Reading a nanobody interface with a DUF4157 domain

A tryptophan on a strand marks this site on a DUF4157 domain-containing protein from the Terrabacteria group. Around it lie loops mixing charged and nonpolar side chains, and a helix bearing tyrosines. The binder is a nanobody, and numbering runs sequentially along each chain rather than by an antibody scheme.

Target sequence: MQLRHVEKIAEDAGIGLKGIKIEIVRDAELIGKDLYGWADPKGNRILLYPDAFSSKENLVKTLGHERIHIYQTKTFGKPLAYEMLIEFEKGAYGSEDAWWEYFKRKGR

Starting nanobody: QLQLVESGGGLVQAGGSMRLSCAASGTGLINSMGWHRQAPGKQRELVAKIDYERTKYDDSVKGRFTISRDNTKNTVYLQMNSLKVEDTAVYYCAAHDIDSPYGYYWGQGTQVTVSS

In the starting model, the binder's CDR3 loop lies against that tryptophan, Trp38, and nearby target Leu35. CDR1 meets the target from Pro79 to Leu85, where a loop enters the helix. CDR2 covers the helix around target Tyr93 and also reaches target Asp34.

All structures and outcomes here are computed, and none has been confirmed by experiment. Each step makes a pair of replacements in the binder and is compared with the best design so far, initially the starting nanobody.

1. What happens when L29Y in CDR1 is combined with P101V in CDR3? Prediction: the modelled interaction gets much weaker. Binder Leu29 normally nestles against target Pro79 through Tyr82 and Leu85, while binder Pro101 rests on target Trp38. The variant cannot be placed reliably, so its contacts offer no explanation, and neither replacement is kept.

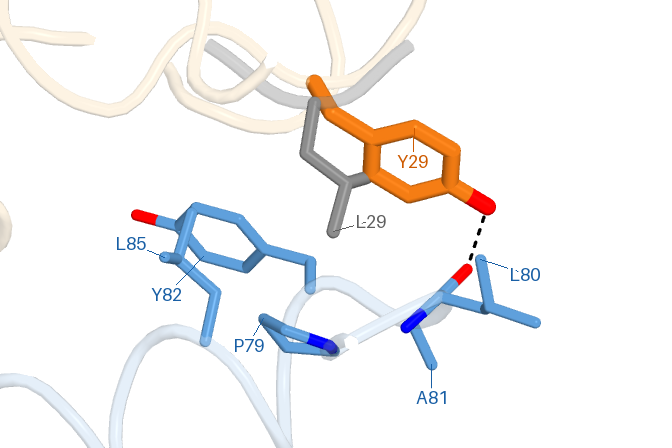
L29Y beside target Pro79, Leu80, Tyr82 and Leu85, with the old side chain gray, the new one orange and target residues blue. Here and below, any dashes link polar atoms that lie close in one sampled model; some don't hold up in repeat predictions, and the text doesn't count them.

2. How about L29F together with Y52K in CDR2? Prediction: again the modelled interaction weakens greatly. The original binder Tyr52 spreads its ring across target Ile86, Glu89 and Tyr93. A flexible, charged lysine may cover that helix face poorly, or phenylalanine may be too bulky at position 29, but no dependable structure emerges to settle it.

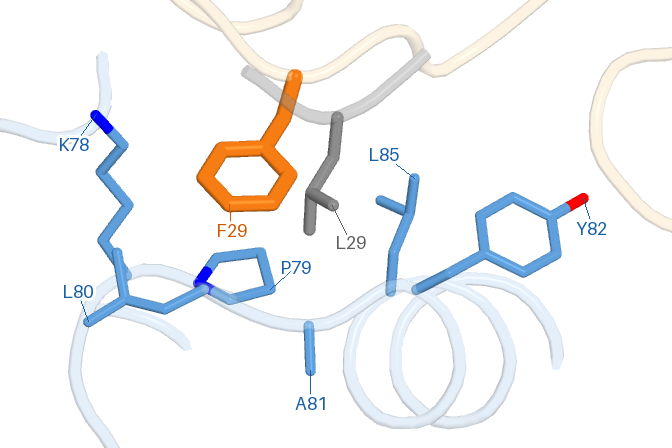
L29F with the target segment from Lys78 to Tyr82, and Leu85.

3. What do N31K in CDR1 and R54W in CDR2 do? Prediction: the modelled interaction stays about the same. Binder Asn31 hydrogen-bonds to target Glu89, whereas lysine lies against it and forms a salt bridge with target Glu66. Tryptophan at 54 leans on target Tyr93, as arginine does. Despite the added ion pair there is no net benefit, and the start is retained.

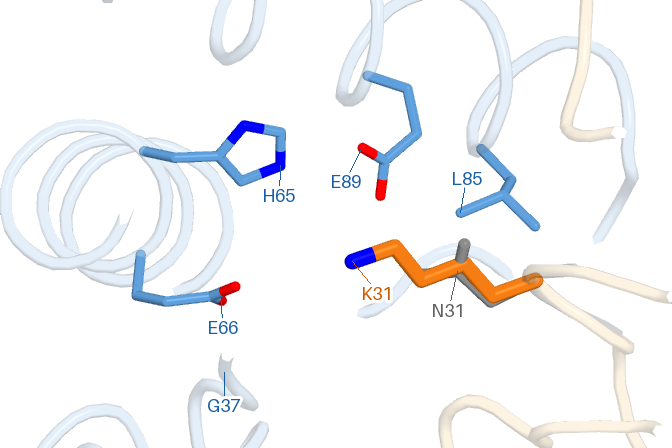
N31K among target His65, Glu66, Leu85 and Glu89.

4. What if Y52K comes with P101F? Prediction: a much weaker modelled interaction. These replacements alter the binder's contacts with both the target helix and target Trp38, and the resulting arrangement is too uncertain to interpret. Lysine at 52 is shared with step 2, which makes it a suspect without isolating it.

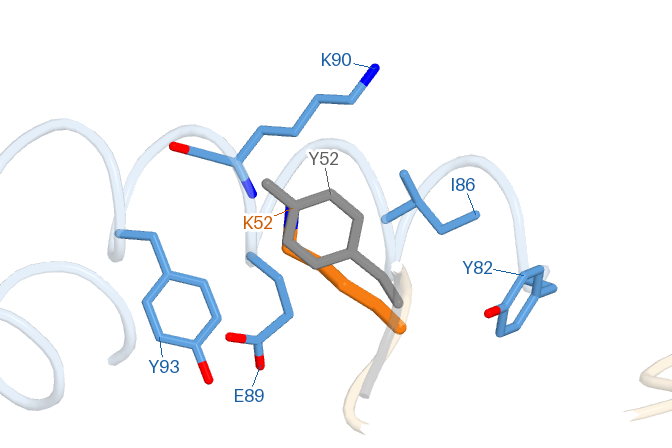
Y52K alongside target Ile86, Glu89, Lys90 and Tyr93.

5. Within CDR3, how do H96I and Y104D fare? Prediction: the modelled interaction gets weaker. Binder His96 sits against target Leu35 and Trp38, and binder Tyr104 also covers that leucine. Putting a charge beside a nonpolar side chain could be costly, although this remains an inference because the variant has no trustworthy placement.

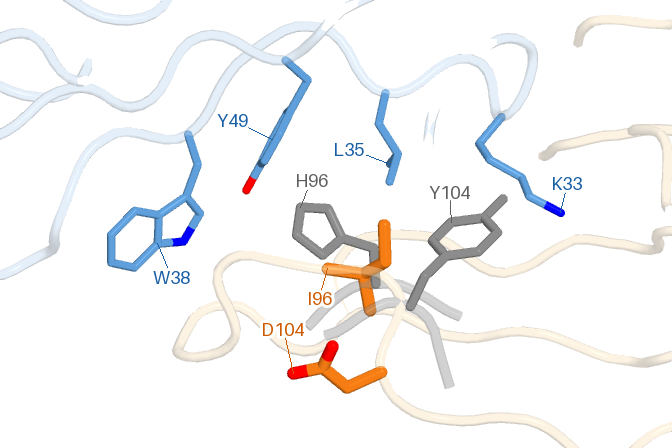
H96I and Y104D near target Lys33, Leu35 and Trp38.

6. What follows from K56H in CDR2 plus P101F? Prediction: this pair weakens the modelled interaction. Binder Lys56 forms a salt bridge with target Asp34, while the shorter, mostly neutral histidine finds no lasting partner. Phenylalanine at 101 keeps the contact with target Trp38 and the backbone hydrogen bond to target Tyr49, and also reaches target Leu47. The lost salt bridge therefore looks the likelier cause.

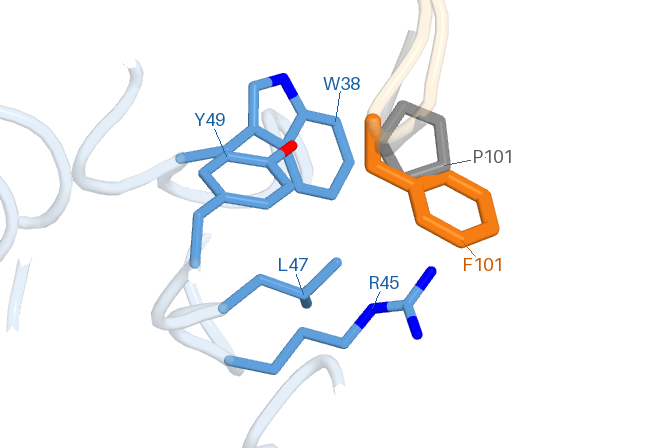
P101F next to target Trp38, Leu47 and Tyr49.

7. Where do I30L in CDR1 and Y52E lead? Prediction: the strength of the modelled interaction is essentially unchanged. Binder position 30 hydrogen-bonds to target Tyr82 through its backbone, and leucine preserves that bond. Glutamate at 52 gives up packing against target Ile86 and Tyr93 and sits near the like-charged target Glu89. The contacts do not explain why this is tolerated, and the pair is not carried forward.

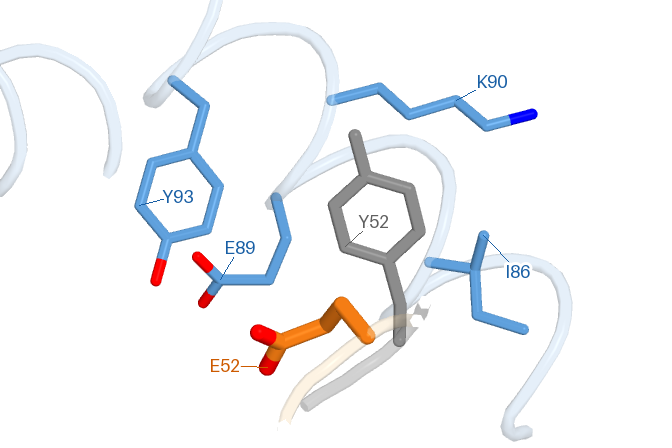
Y52E with target Ile86, Glu89, Lys90 and Tyr93.

8. What should we expect from S100G and Y104V, both in CDR3? Prediction: the modelled interaction holds roughly level. Binder Ser100 only grazes the target, whereas glycine makes a backbone hydrogen bond to target Trp38. Valine at 104 still covers target Leu35, suggesting that a smaller nonpolar group can serve here. The start remains the best design so far.

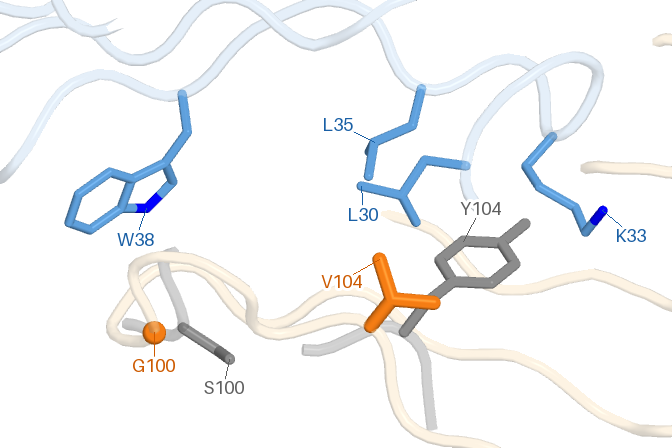
Y104V and S100G around target Leu30, Lys33, Leu35 and Trp38.

9. How does L29Y behave alongside I98F in CDR3? Prediction: the modelled interaction becomes weaker. Tyrosine at 29 retains only target Leu80 from the broad patch that leucine occupies. Hydrogen bonds from binder Ile30 and Asn74 to target Tyr82 vanish, although binder Asn71 gains one. Phenylalanine at 98 maintains the backbone bond to target Trp38 and the packing against target Leu85, so a poorly seated CDR1 is the more plausible explanation.

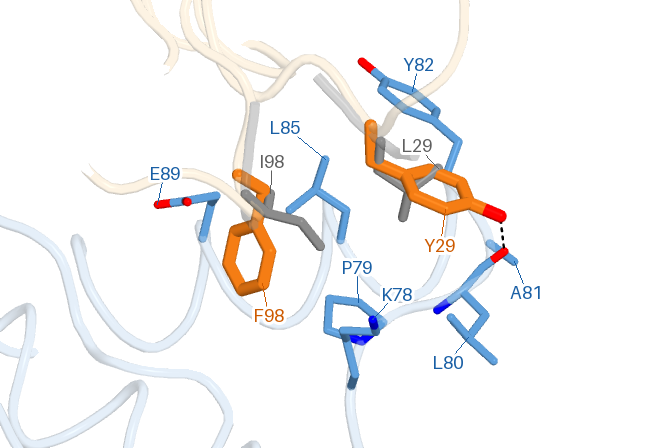
I98F and L29Y beside target Pro79, Leu80, Tyr82 and Leu85.

10. What comes of Y52W with D99W in CDR3? Prediction: no appreciable change in the modelled interaction. Tryptophan at 52 stays on target Ile86 and Glu89 but leaves Tyr93. At 99, a salt bridge to target Lys78 becomes packing against the same lysine, and binder Tyr102 gains a hydrogen bond to target Glu23. Gains may offset losses, and neither replacement is adopted.

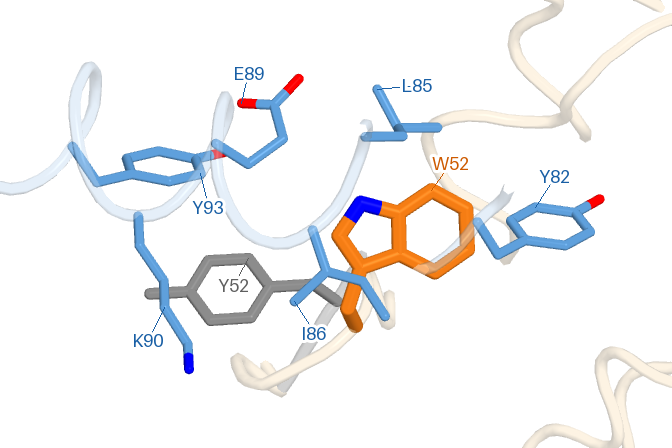
Y52W along the target helix, including Ile86, Glu89 and Tyr93.

11. Within CDR2, what is the effect of R54M and K56H? Prediction: a weaker modelled interaction results. Methionine loses arginine's contact with target Tyr93, and histidine merely brushes target Asp34, where lysine makes a salt bridge. Together with step 6, this suggests that the charge pair matters, although the loss at 54 may contribute.

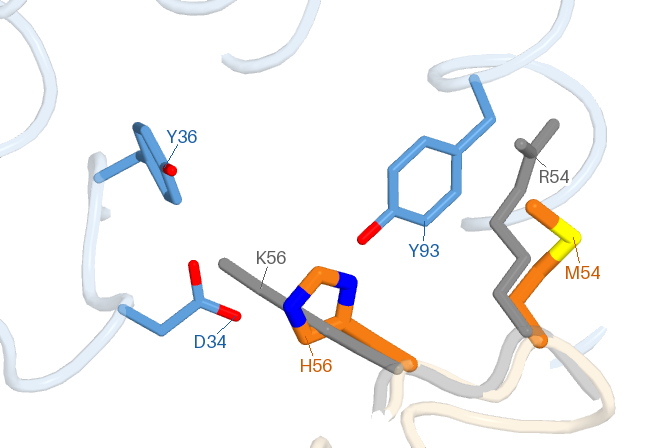
K56H and R54M with target Asp34, Tyr36 and Tyr93.

12. What about E53D in CDR2 with P101S? Prediction: the modelled interaction gets much stronger. Binder Glu53 only skims target Lys90, and aspartate has no persistent contact. Serine at 101, like proline, meets target Trp38 and bonds through its backbone to target Tyr49. Elsewhere, binder Tyr104 gains a hydrogen bond to the backbone of target Lys33, while binder Tyr102 leaves target Val25. These modest shifts hardly explain so large a gain. Both replacements enter the best design so far.

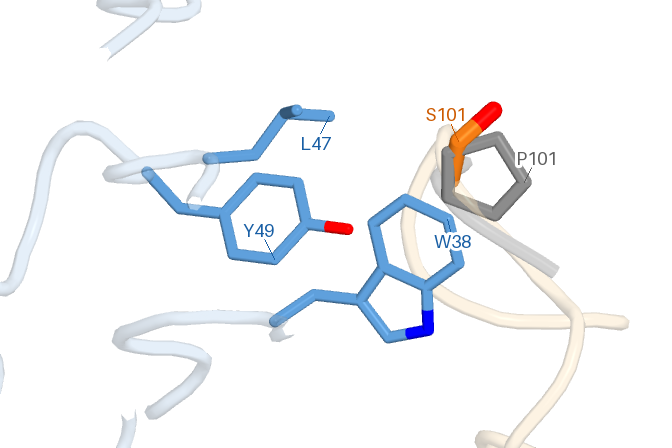
P101S beside target Trp38, Leu47 and Tyr49.

13. On this new background, what do D99L and Y104W bring? Prediction: the modelled interaction turns far weaker. Leucine cannot keep aspartate's salt bridge to target Lys78. Tryptophan at 104 still meets target Lys33 and Leu35 but lacks tyrosine's hydrogen bond to the backbone of target Asp34. Binder Leu29, Ile30 and Asn74 also lose contacts with target Tyr82, hinting that the disturbance spreads beyond CDR3.

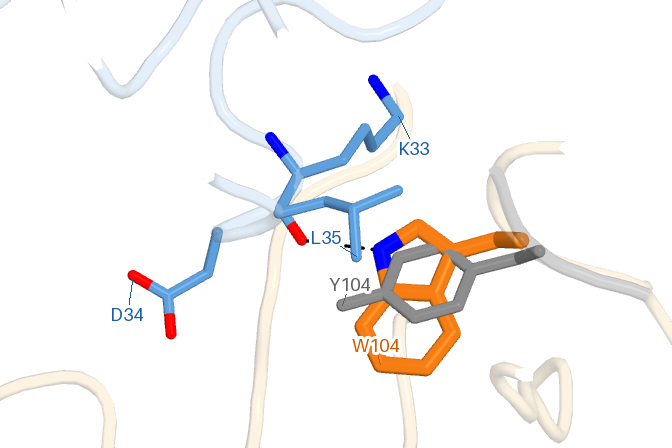
Y104W at the target loop containing Lys33, Asp34 and Leu35.

14. How does the design respond to Y52R with G103D in CDR3? Prediction: the modelled interaction weakens sharply. Binder Tyr52 lies against target Lys90 in the best design so far, so a positive charge may be unwelcome, consistent with the lysine variants. Aspartate at 103 also adds bulk and charge where glycine skirts target Leu30 and Leu35. With the variant's position unresolved, either reading is tentative.

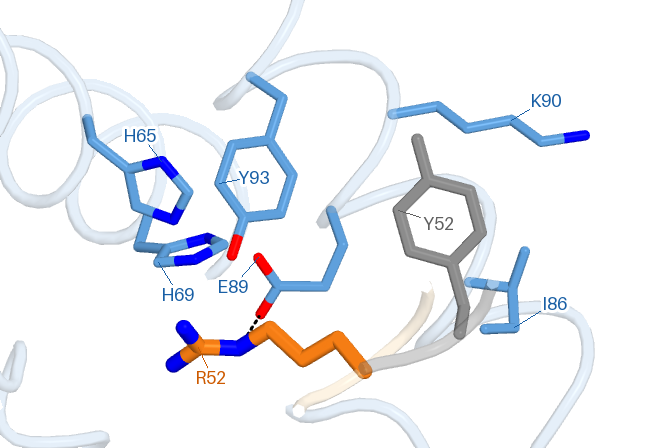
Y52R among target His65, His69, Glu89, Lys90 and Tyr93.

15. What happens with S32I in CDR1 and S101P, which restores proline? Prediction: the modelled interaction grows stronger. Binder Ser32 has no stable target partner, and isoleucine just reaches target Leu35, perhaps improving nonpolar packing or supporting the binder's loops. Proline keeps serine's contacts with target Trp38 and Tyr49. The contacts cannot apportion the gain, and both replacements are carried forward alongside E53D.

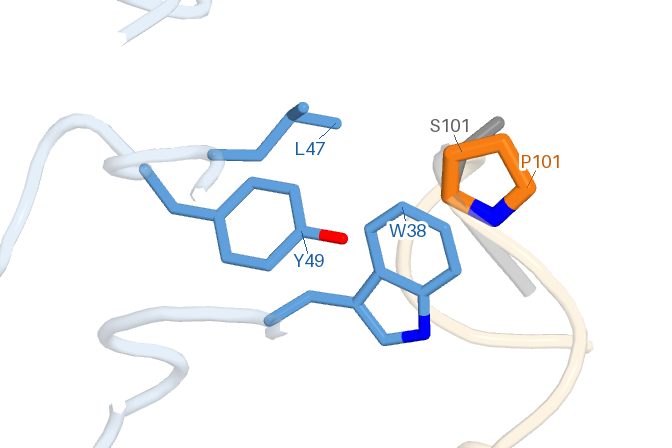
S101P with target Trp38, Leu47 and Tyr49.

16. From there, where do I30L and D99Y take us? Prediction: to a much weaker modelled interaction. This time leucine at 30 loses the backbone bond to target Tyr82. Tyrosine at 99 trades the salt bridge for packing against target Pro41 and Lys78 and a hydrogen bond to the backbone of target Pro79, while binder His96 slips off target Trp38. Steps 7 and 10 tolerate I30L and an aromatic residue at 99, so the combination or background probably matters.

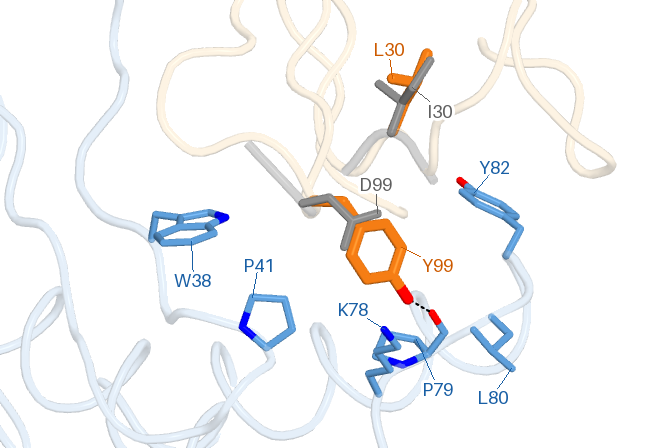
D99Y and I30L near target Trp38, Pro41, Lys78, Pro79 and Tyr82.

17. What does L29F do in company with Y104L? Prediction: the pair makes the modelled interaction far weaker. Phenylalanine at 29 keeps target Leu80, Ala81 and Tyr82 but misses Pro79 and Leu85, suggesting that a flat ring fits less well than branched leucine. Leucine at 104 still covers target Lys33 and Leu35 and reaches Leu30, but has no hydroxyl to bond to that lysine's backbone.

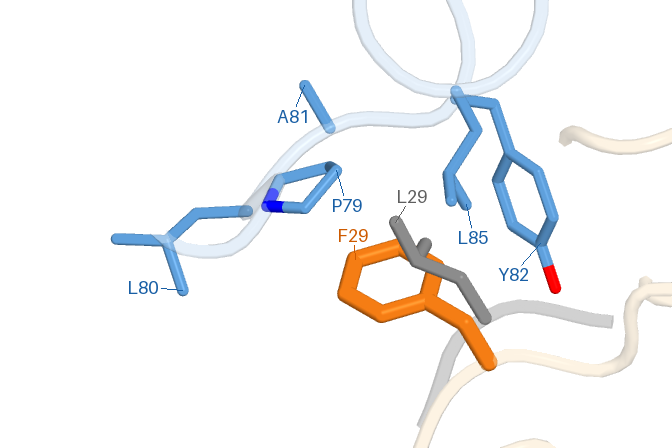
L29F beside target Pro79, Leu80, Ala81, Tyr82 and Leu85.

18. How do I32F and Y52F compare with the best design so far? Prediction: the modelled interaction is weaker. Phenylalanine at 32, like isoleucine, makes only glancing contact. Without its hydroxyl, the ring at 52 shifts from target Lys90 and Tyr93 toward Tyr82 and Leu85, and binder Asn31 loses its contact with that leucine. Either the missing hydroxyl or crowding from position 32 could drive this shift, and neither replacement is kept.

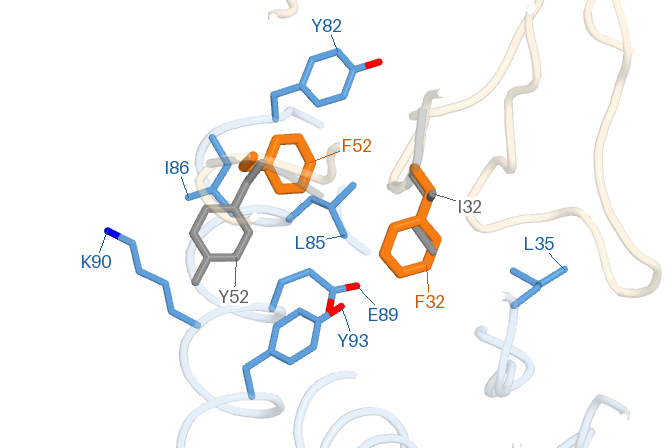
Y52F and I32F with target Leu35, Tyr82, Leu85, Glu89 and Tyr93.

The best design overall comes from step 15: QLQLVESGGGLVQAGGSMRLSCAASGTGLINIMGWHRQAPGKQRELVAKIDYDRTKYDDSVKGRFTISRDNTKNTVYLQMNSLKVEDTAVYYCAAHDIDSPYGYYWGQGTQVTVSS

Its modelled interaction is much stronger than the start's, and its interface is predicted with confidence. It differs only by S32I and E53D, so serine at 101 is not required for the gain. Neither changed side chain makes substantial target contact, which suggests an indirect effect on how the loops sit.

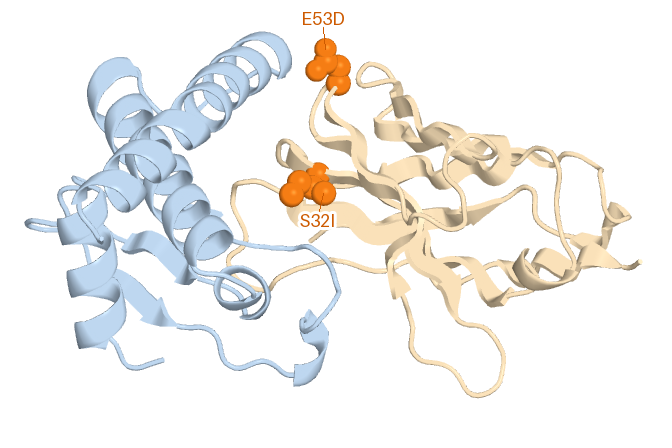
The whole final complex, with the target pale blue, the binder pale orange and the S32I and E53D side chains as orange spheres.

What, then, does this target want from a binder? Bearing in mind that replacements come in pairs, the predictions favor leucine at binder position 29 against the target patch from Pro79 to Leu85, with the backbone of binder Ile30 bonded to target Tyr82. In CDR2 they favor lysines at 49 and 56 facing target Asp34, and tyrosine at 52 along the helix, although tryptophan and glutamate are tolerated there. At the margins, they favor binder Ile32 together with Asp53.

In CDR3, the favored design surrounds target Trp38 with His96, the backbone of Ile98 and a compact proline at 101, where serine also serves. Binder Asp99 pairs with target Lys78, and binder Tyr104 offers nonpolar surface to target Leu35 and a hydrogen bond to the adjoining backbone, though tryptophan at 99 and valine at 104 are each tolerated in one setting. The predictions argue against aromatic rings at 29, positive charge at 52, histidine at 56 and, more tentatively, acidic side chains beside target Leu35.